# Designing a nanobody against a DUF1826 domain protein

The target, a DUF1826 domain-containing protein from Sphingomonadales, presents a site built mostly of loops, where acidic side chains and exposed backbone lie among aromatic and aliphatic groups. A binder must cover the nonpolar surface while giving partners to the polar groups it shields from water.

Target sequence: MQVAASLPRPPSPSNATDYACFTDDWSAIRRPEHPLVVQRRAVPLCDRRLLTRDPFTWRASGAPDRAAAALGDLPAALAEDIAMLATRLAALMLCDEVRLRLELVDNDSCRKLHADFTDLRLITTYAGCGTQFACDNVPGGEVWNIDAGDIALVKGWQFGAGHDPCLHRSPPIAGTGESRLLLAIDTPRIDPEPGA

Starting nanobody: QVQLQESGGGLVQAGGSLRLSCAAAGRGFIIYSMGWFRQAPGKEREFVGTMRIRSGRTYYADSVKGRFIISRDNAKNTVYLQMNSLKPEDTAVYYCAALAVDVDNGLASTYWGQGTQVTVSS

All structures and binding outcomes here are computed predictions, not measurements. Residues are numbered sequentially along each chain, without an antibody numbering scheme. Replacements are always in the nanobody, and each candidate is compared with the reference, the best design so far.

1. The first candidate combines Arg52 to Tyr, Arg54 to Tyr and Ala98 to Ile. In CDR2, Arg52 forms a salt bridge with target Asp164, and Arg54 hydrogen-bonds to the backbone of target Trp157; Ala98, in CDR3, grazes target Pro139. Predicted affinity decreases sharply. No reliable binding mode emerges, and the replacements cannot be judged separately.

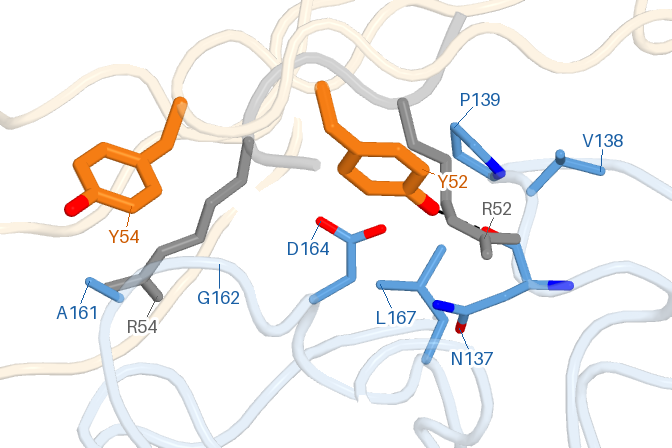
Arg52 to Tyr and Arg54 to Tyr near target Asn137 and Asp164, with old side chains gray, new ones orange and target residues blue. The close-ups each come from a single predicted structure, whose polar contacts are dashed; the text follows the consensus of the predictions, so the two can differ.

2. Arg52 to Tyr is now made alone, at the residue that touches target Asn137 and pairs with Asp164. The candidate is predicted to bind far more weakly, again without a dependable pose. This replacement suffices for a large loss, plausibly because a neutral ring cannot balance the carboxylate.

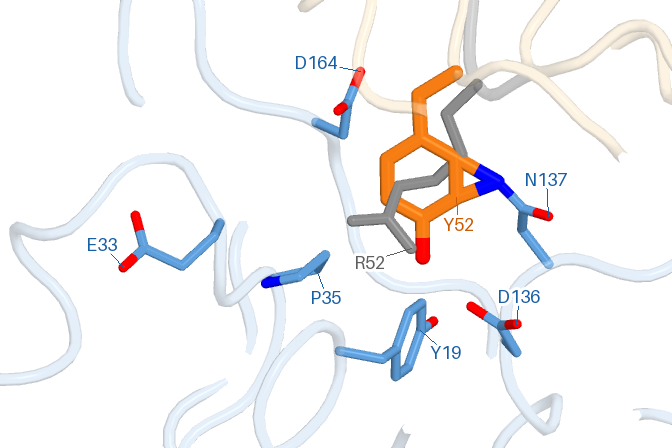
Arg52 to Tyr beside target Tyr19, Asn137 and Asp164.

3. Val101 to Met alters a CDR3 residue resting against target Trp157. It is expected to hurt. Methionine keeps that contact, so the cause is unclear, though a flexible chain may cost more to immobilize.

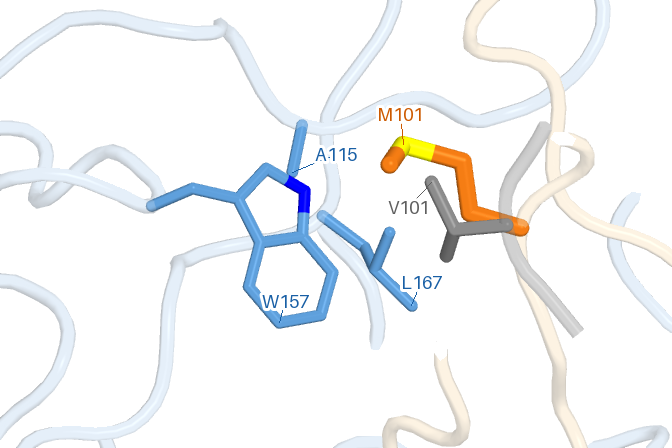
Val101 to Met with target Ala115, Trp157 and Leu167.

4. Asp104 to Leu changes a CDR3 position with no lasting target contact. Predicted affinity is essentially unchanged, and the reference stays. Leucine finds no partner either, and hydrophobicity presumably offers little without a surface to cover.

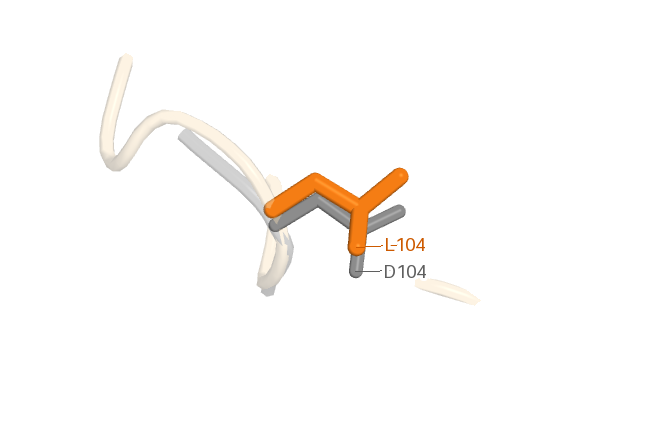
Asp104 to Leu, with no target residue near enough to draw.

5. Arg52 to Asn puts a short amide in place of the cation paired with target Asp164. The candidate comes out behind in the prediction. Asparagine still touches target Asn137 and hydrogen-bonds to Asp164, suggesting that a neutral donor only partly substitutes for the charge.

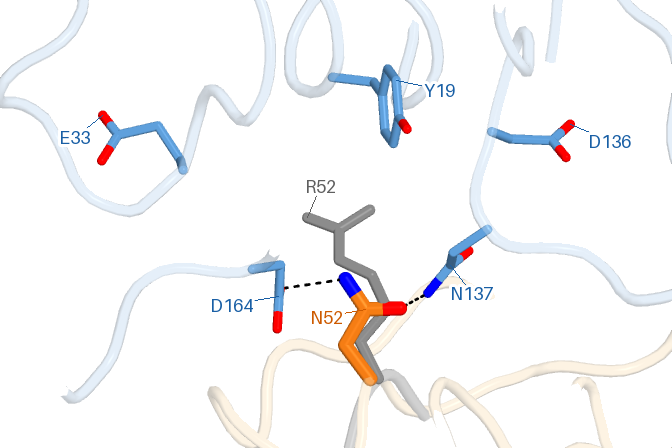
Arg52 to Asn near target Asn137 and Asp164.

6. Leu99 to Phe, Asp102 to Asn and Leu107 to Thr all fall in CDR3. Leu99 lies against target Leu167, while Asp102 brushes target Phe117 and Leu107 skims target Lys112 to His114. The set is computed to be strongly unfavorable. No credible pose remains to explain why.

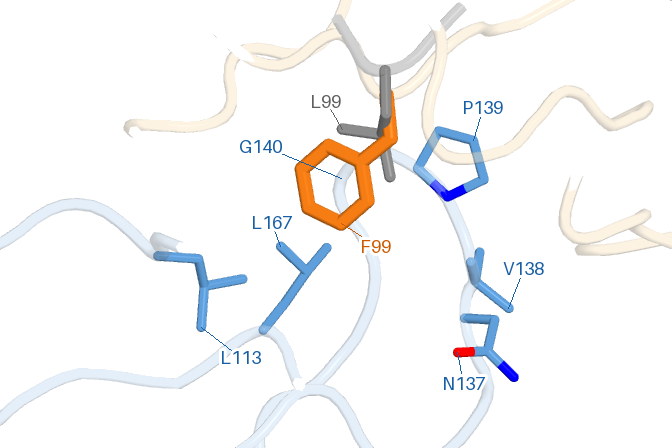
Leu99 to Phe among target Val138, Pro139 and Leu167.

7. Ser55 to Arg replaces a CDR2 residue whose backbone and hydroxyl both hydrogen-bond to target Asp164. Predicted affinity decreases. The arginine lies against target Pro32 instead, and binder Arg57 loses touch with target Glu33. A positive charge near an acid apparently cannot make up for well-placed hydrogen bonds.

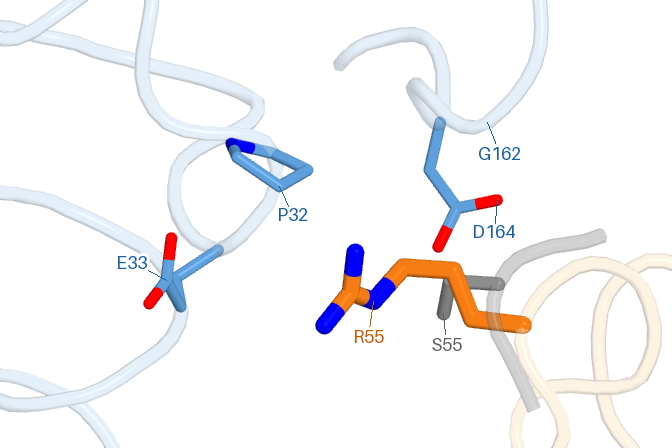
Ser55 to Arg with target Pro32, Glu33 and Asp164.

8. Ile30 to Val, Arg54 to Gly and Gly106 to Val are combined. Ile30, in CDR1, and Arg54 both contact target Trp157; Gly106, in CDR3, bonds backbone to backbone with target Ala115. The candidate is predicted to bind more weakly. Val30 retains its contact and Val106 adds packing on target His114 and Phe117, but Gly54 gives up Trp157 for a backbone bond to target Asp164. That exchange may be the cost, though it is not isolated.

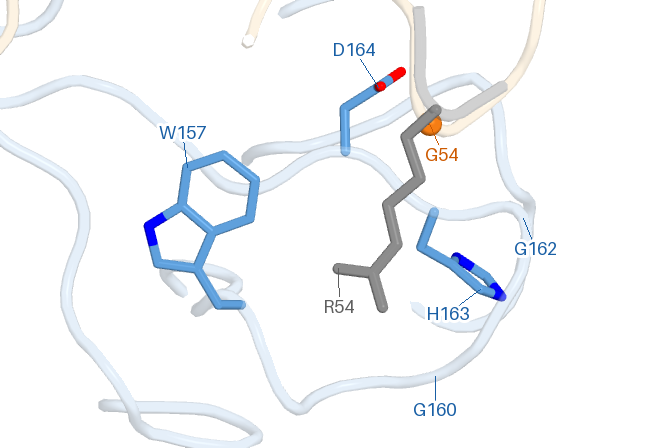
Arg54 to Gly near target Trp157, His163 and Asp164.

9. Ser55 to Gly removes the hydroxyl that bonds to target Asp164. The replacement is computed to be unfavorable. Only the backbone bond survives. Glycine and arginine both forfeit the side-chain bond, which suggests that the hydroxyl matters.

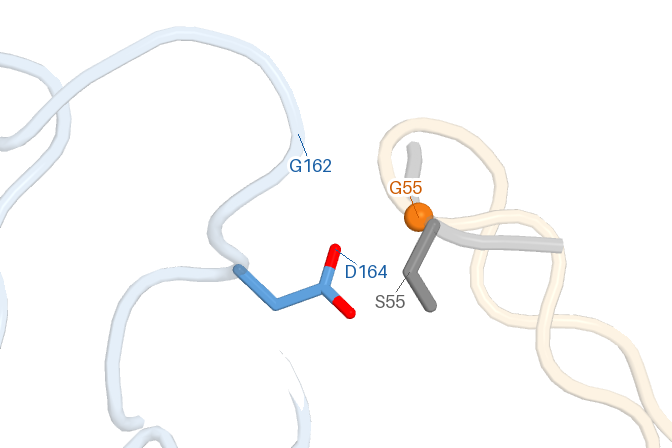
Ser55 to Gly beside target Gly162 and Asp164.

10. Gly106 to Ala adds a methyl group where the binder's backbone meets that of target Ala115. Predicted affinity increases, and this candidate becomes the reference. The backbone bond persists, and both Ala106 and binder Ile30 now touch target Phe117. The methyl probably covers nonpolar surface and may also steady the loop.

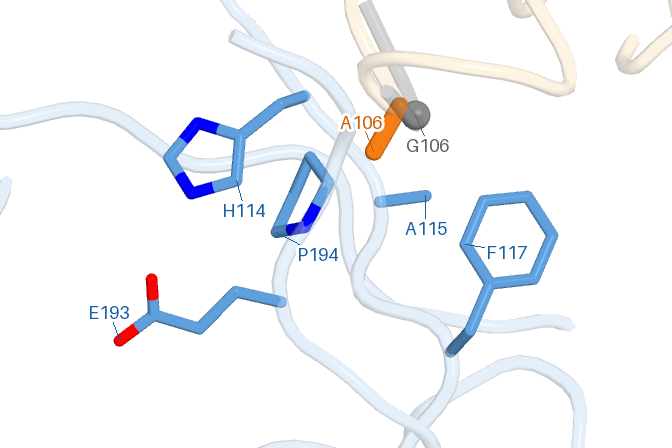
Gly106 to Ala with target His114, Ala115 and Phe117.

11. Arg52 to Phe replaces a residue that now touches target Tyr19 while pairing with Asp164. It is expected to hurt greatly. The ring contacts target Tyr19, Asn137 and Asp164, but the salt bridge is gone. Every replacement tried here removes the charge, and the aromatic ones fare worst, perhaps because they crowd the carboxylate.

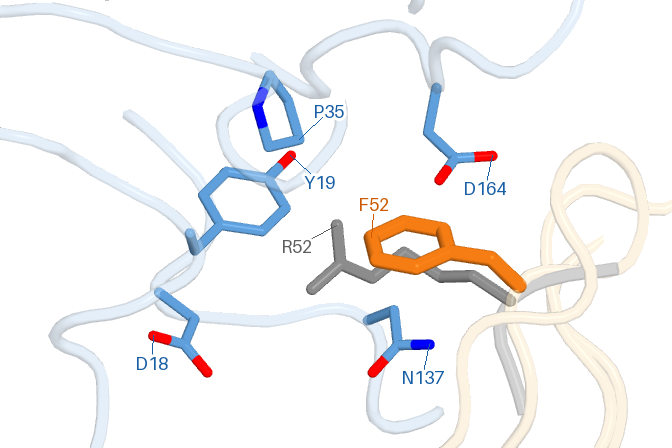
Arg52 to Phe among target Tyr19, Asn137 and Asp164.

12. Leu99 to Ile, Ser109 to Asp and Thr110 to Glu are made together in CDR3. Leu99 contacts target Leu167, Ser109 has no consistent partner, and Thr110 rests on target Pro139. The candidate is predicted to bind more tightly and becomes the reference. Ile99 adds contacts with target Asn137 and Val138, Asp109 forms a salt bridge with target Lys112, and Glu110 hydrogen-bonds to the backbone of target Gly140. Closer packing and charge pairing could both contribute, so the credit is shared.

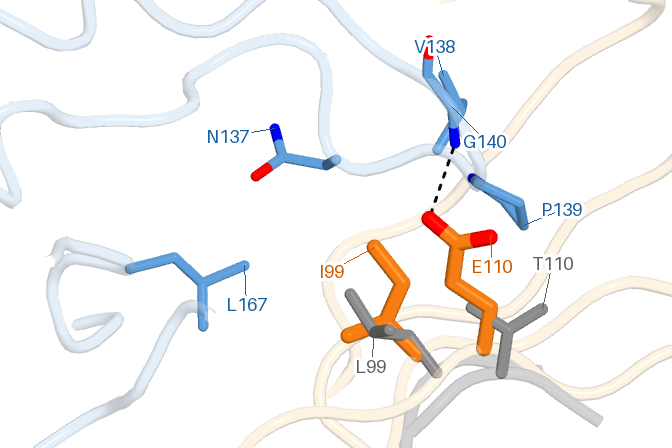
Leu99 to Ile and Thr110 to Glu near target Val138, Pro139, Gly140 and Leu167.

13. Ile30 to Val, Ala97 to Arg and Val101 to Ile come next. Ile30 touches target Phe117 and Trp157, Ala97 meets target Pro139, and Val101 also contacts Trp157. The candidate comes out far behind in the prediction. Ile101 gains target Ala115 and Phe117, but Val30 loses Phe117, and Arg97 trades Pro139 for the backbone of target Asp136. Binder Ser33 also loses its bond to target Asn137. The bulky arginine may disturb this loop, although it is not tested alone.

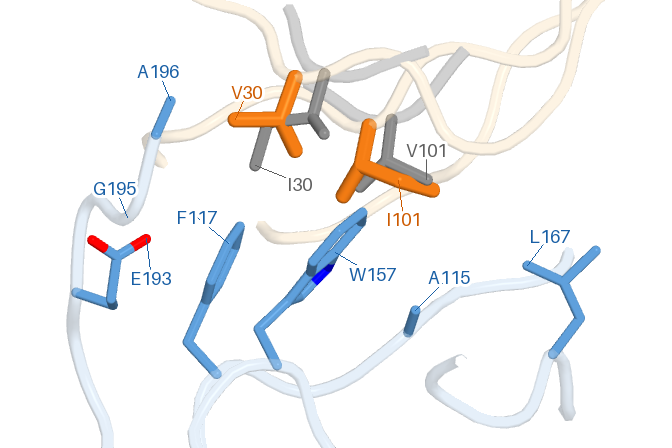
Val101 to Ile and Ile30 to Val with target Ala115, Phe117 and Trp157.

14. Tyr32 to Val, Tyr59 to Lys and Ala108 to Tyr span CDR1, CDR2 and CDR3. Tyr32 hydrogen-bonds to target Tyr19, Asn137 and Pro165; Tyr59 touches target Asn15 and Asp136; Ala108 pairs with the backbone of target Leu113. The prediction comes out about level, leaving the reference in place. The binder shifts, and Val32 lacks the tyrosine's hydrogen bonds, but Lys59 forms a salt bridge with Asp136 and Tyr108 bonds to target Ala115 and Trp157. Gains and losses seem to cancel.

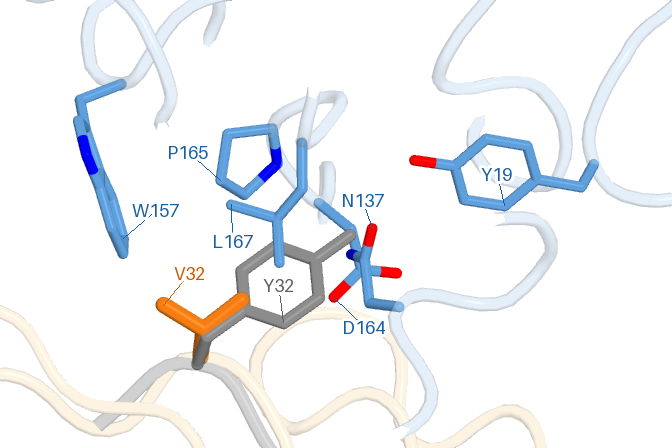
Tyr32 to Val among target Tyr19, Asn137, Trp157 and Pro165.

15. Arg54 to Asn, Ser55 to His and Ala97 to Trp alter residues that engage target Trp157, Asp164 and Pro139, respectively. Predicted affinity decreases steeply. The complex cannot be modelled with confidence, so lost hydrogen bonds and crowding by tryptophan are only possible causes.

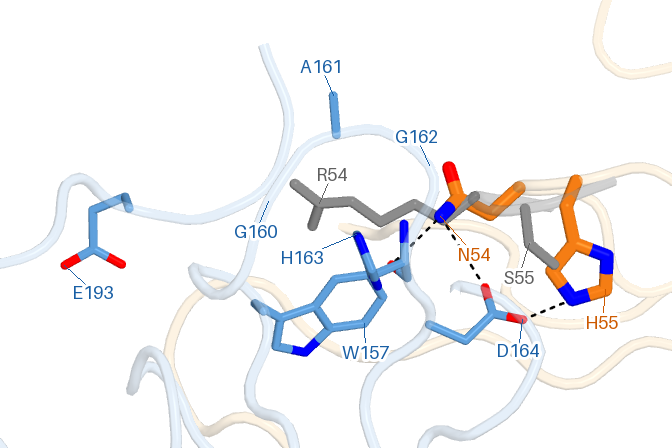
Arg54 to Asn and Ser55 to His near target Trp157, His163 and Asp164.

16. Thr50 to Leu in CDR2 accompanies Ile99 to Leu and Asp109 to Trp. Thr50 and Ile99 both touch target Val138, and Asp109 pairs with target Lys112. The combination is expected to hurt. Leu50 adds target Asn137, but Leu99 leaves Val138 and target Leu167 for Pro139, and Trp109 meets Lys112 without a salt bridge. Either altered packing or lost charge could be responsible.

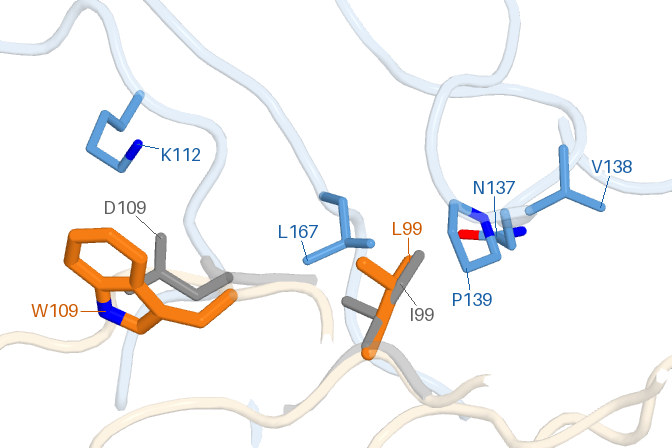
Ile99 to Leu and Asp109 to Trp with target Lys112, Val138 and Leu167.

17. Tyr32 to Glu, Ser33 to Thr and Ala108 to Lys are combined. Tyr32 lies against target Trp157, Pro165 and Leu167, while Ser33 and Ala108 bond to the backbones of target Asn137 and Leu113, respectively. The set is computed to be highly unfavorable. No trustworthy pose results; burying new charges against nonpolar surface is one possible reason.

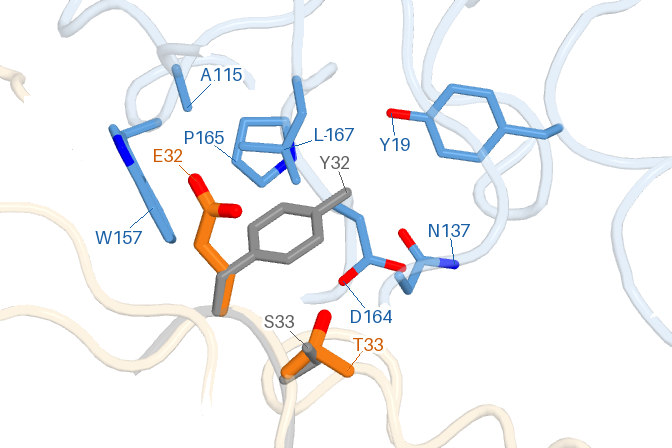
Tyr32 to Glu and Ser33 to Thr, overlaid on the reference pose, near target Asn137, Trp157 and Pro165.

The best design is candidate 12, carrying Leu99 to Ile, Gly106 to Ala, Ser109 to Asp and Thr110 to Glu. It is predicted to bind far more tightly than the starting nanobody, with a confidently modelled interface.

Final nanobody: QVQLQESGGGLVQAGGSLRLSCAAAGRGFIIYSMGWFRQAPGKEREFVGTMRIRSGRTYYADSVKGRFIISRDNAKNTVYLQMNSLKPEDTAVYYCAAIAVDVDNALADEYWGQGTQVTVSS

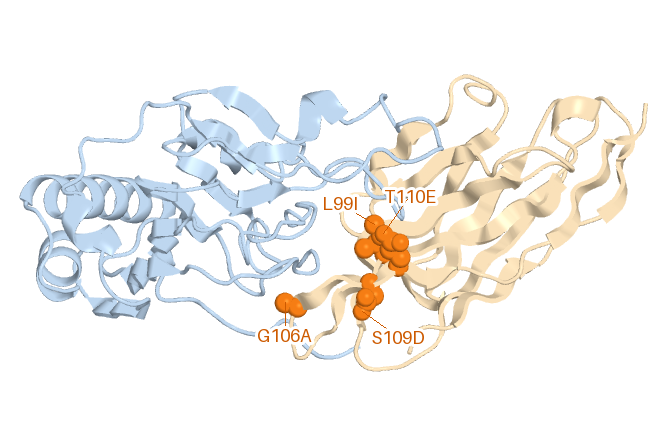
The final complex, with the target pale blue, the binder pale orange and side chains that differ from the start as orange spheres.

For this target, the predictions favor a cation at binder position 52 and a small hydroxyl at 55, both serving target Asp164. They favor compact nonpolar side chains at 101 against target Trp157 and at 106 beside target Phe117, with CDR3 backbone bonds to target Leu113 and Ala115 intact. As a group, they favor a branched hydrophobe at 99 between target Val138 and Leu167, an acid at 109 facing target Lys112, and glutamate at 110 reaching target Gly140. Binder Ile30, Tyr32 and Arg54 also surround Trp157, and Ser33 holds the Asn137 backbone, though none is tested alone.

The predictions disfavor neutral residues, especially aromatics, at binder position 52, loss of the hydroxyl at 55, and methionine at 101. More tentatively, they argue against bulk at 97 and against introducing charges at 32 and 108 together.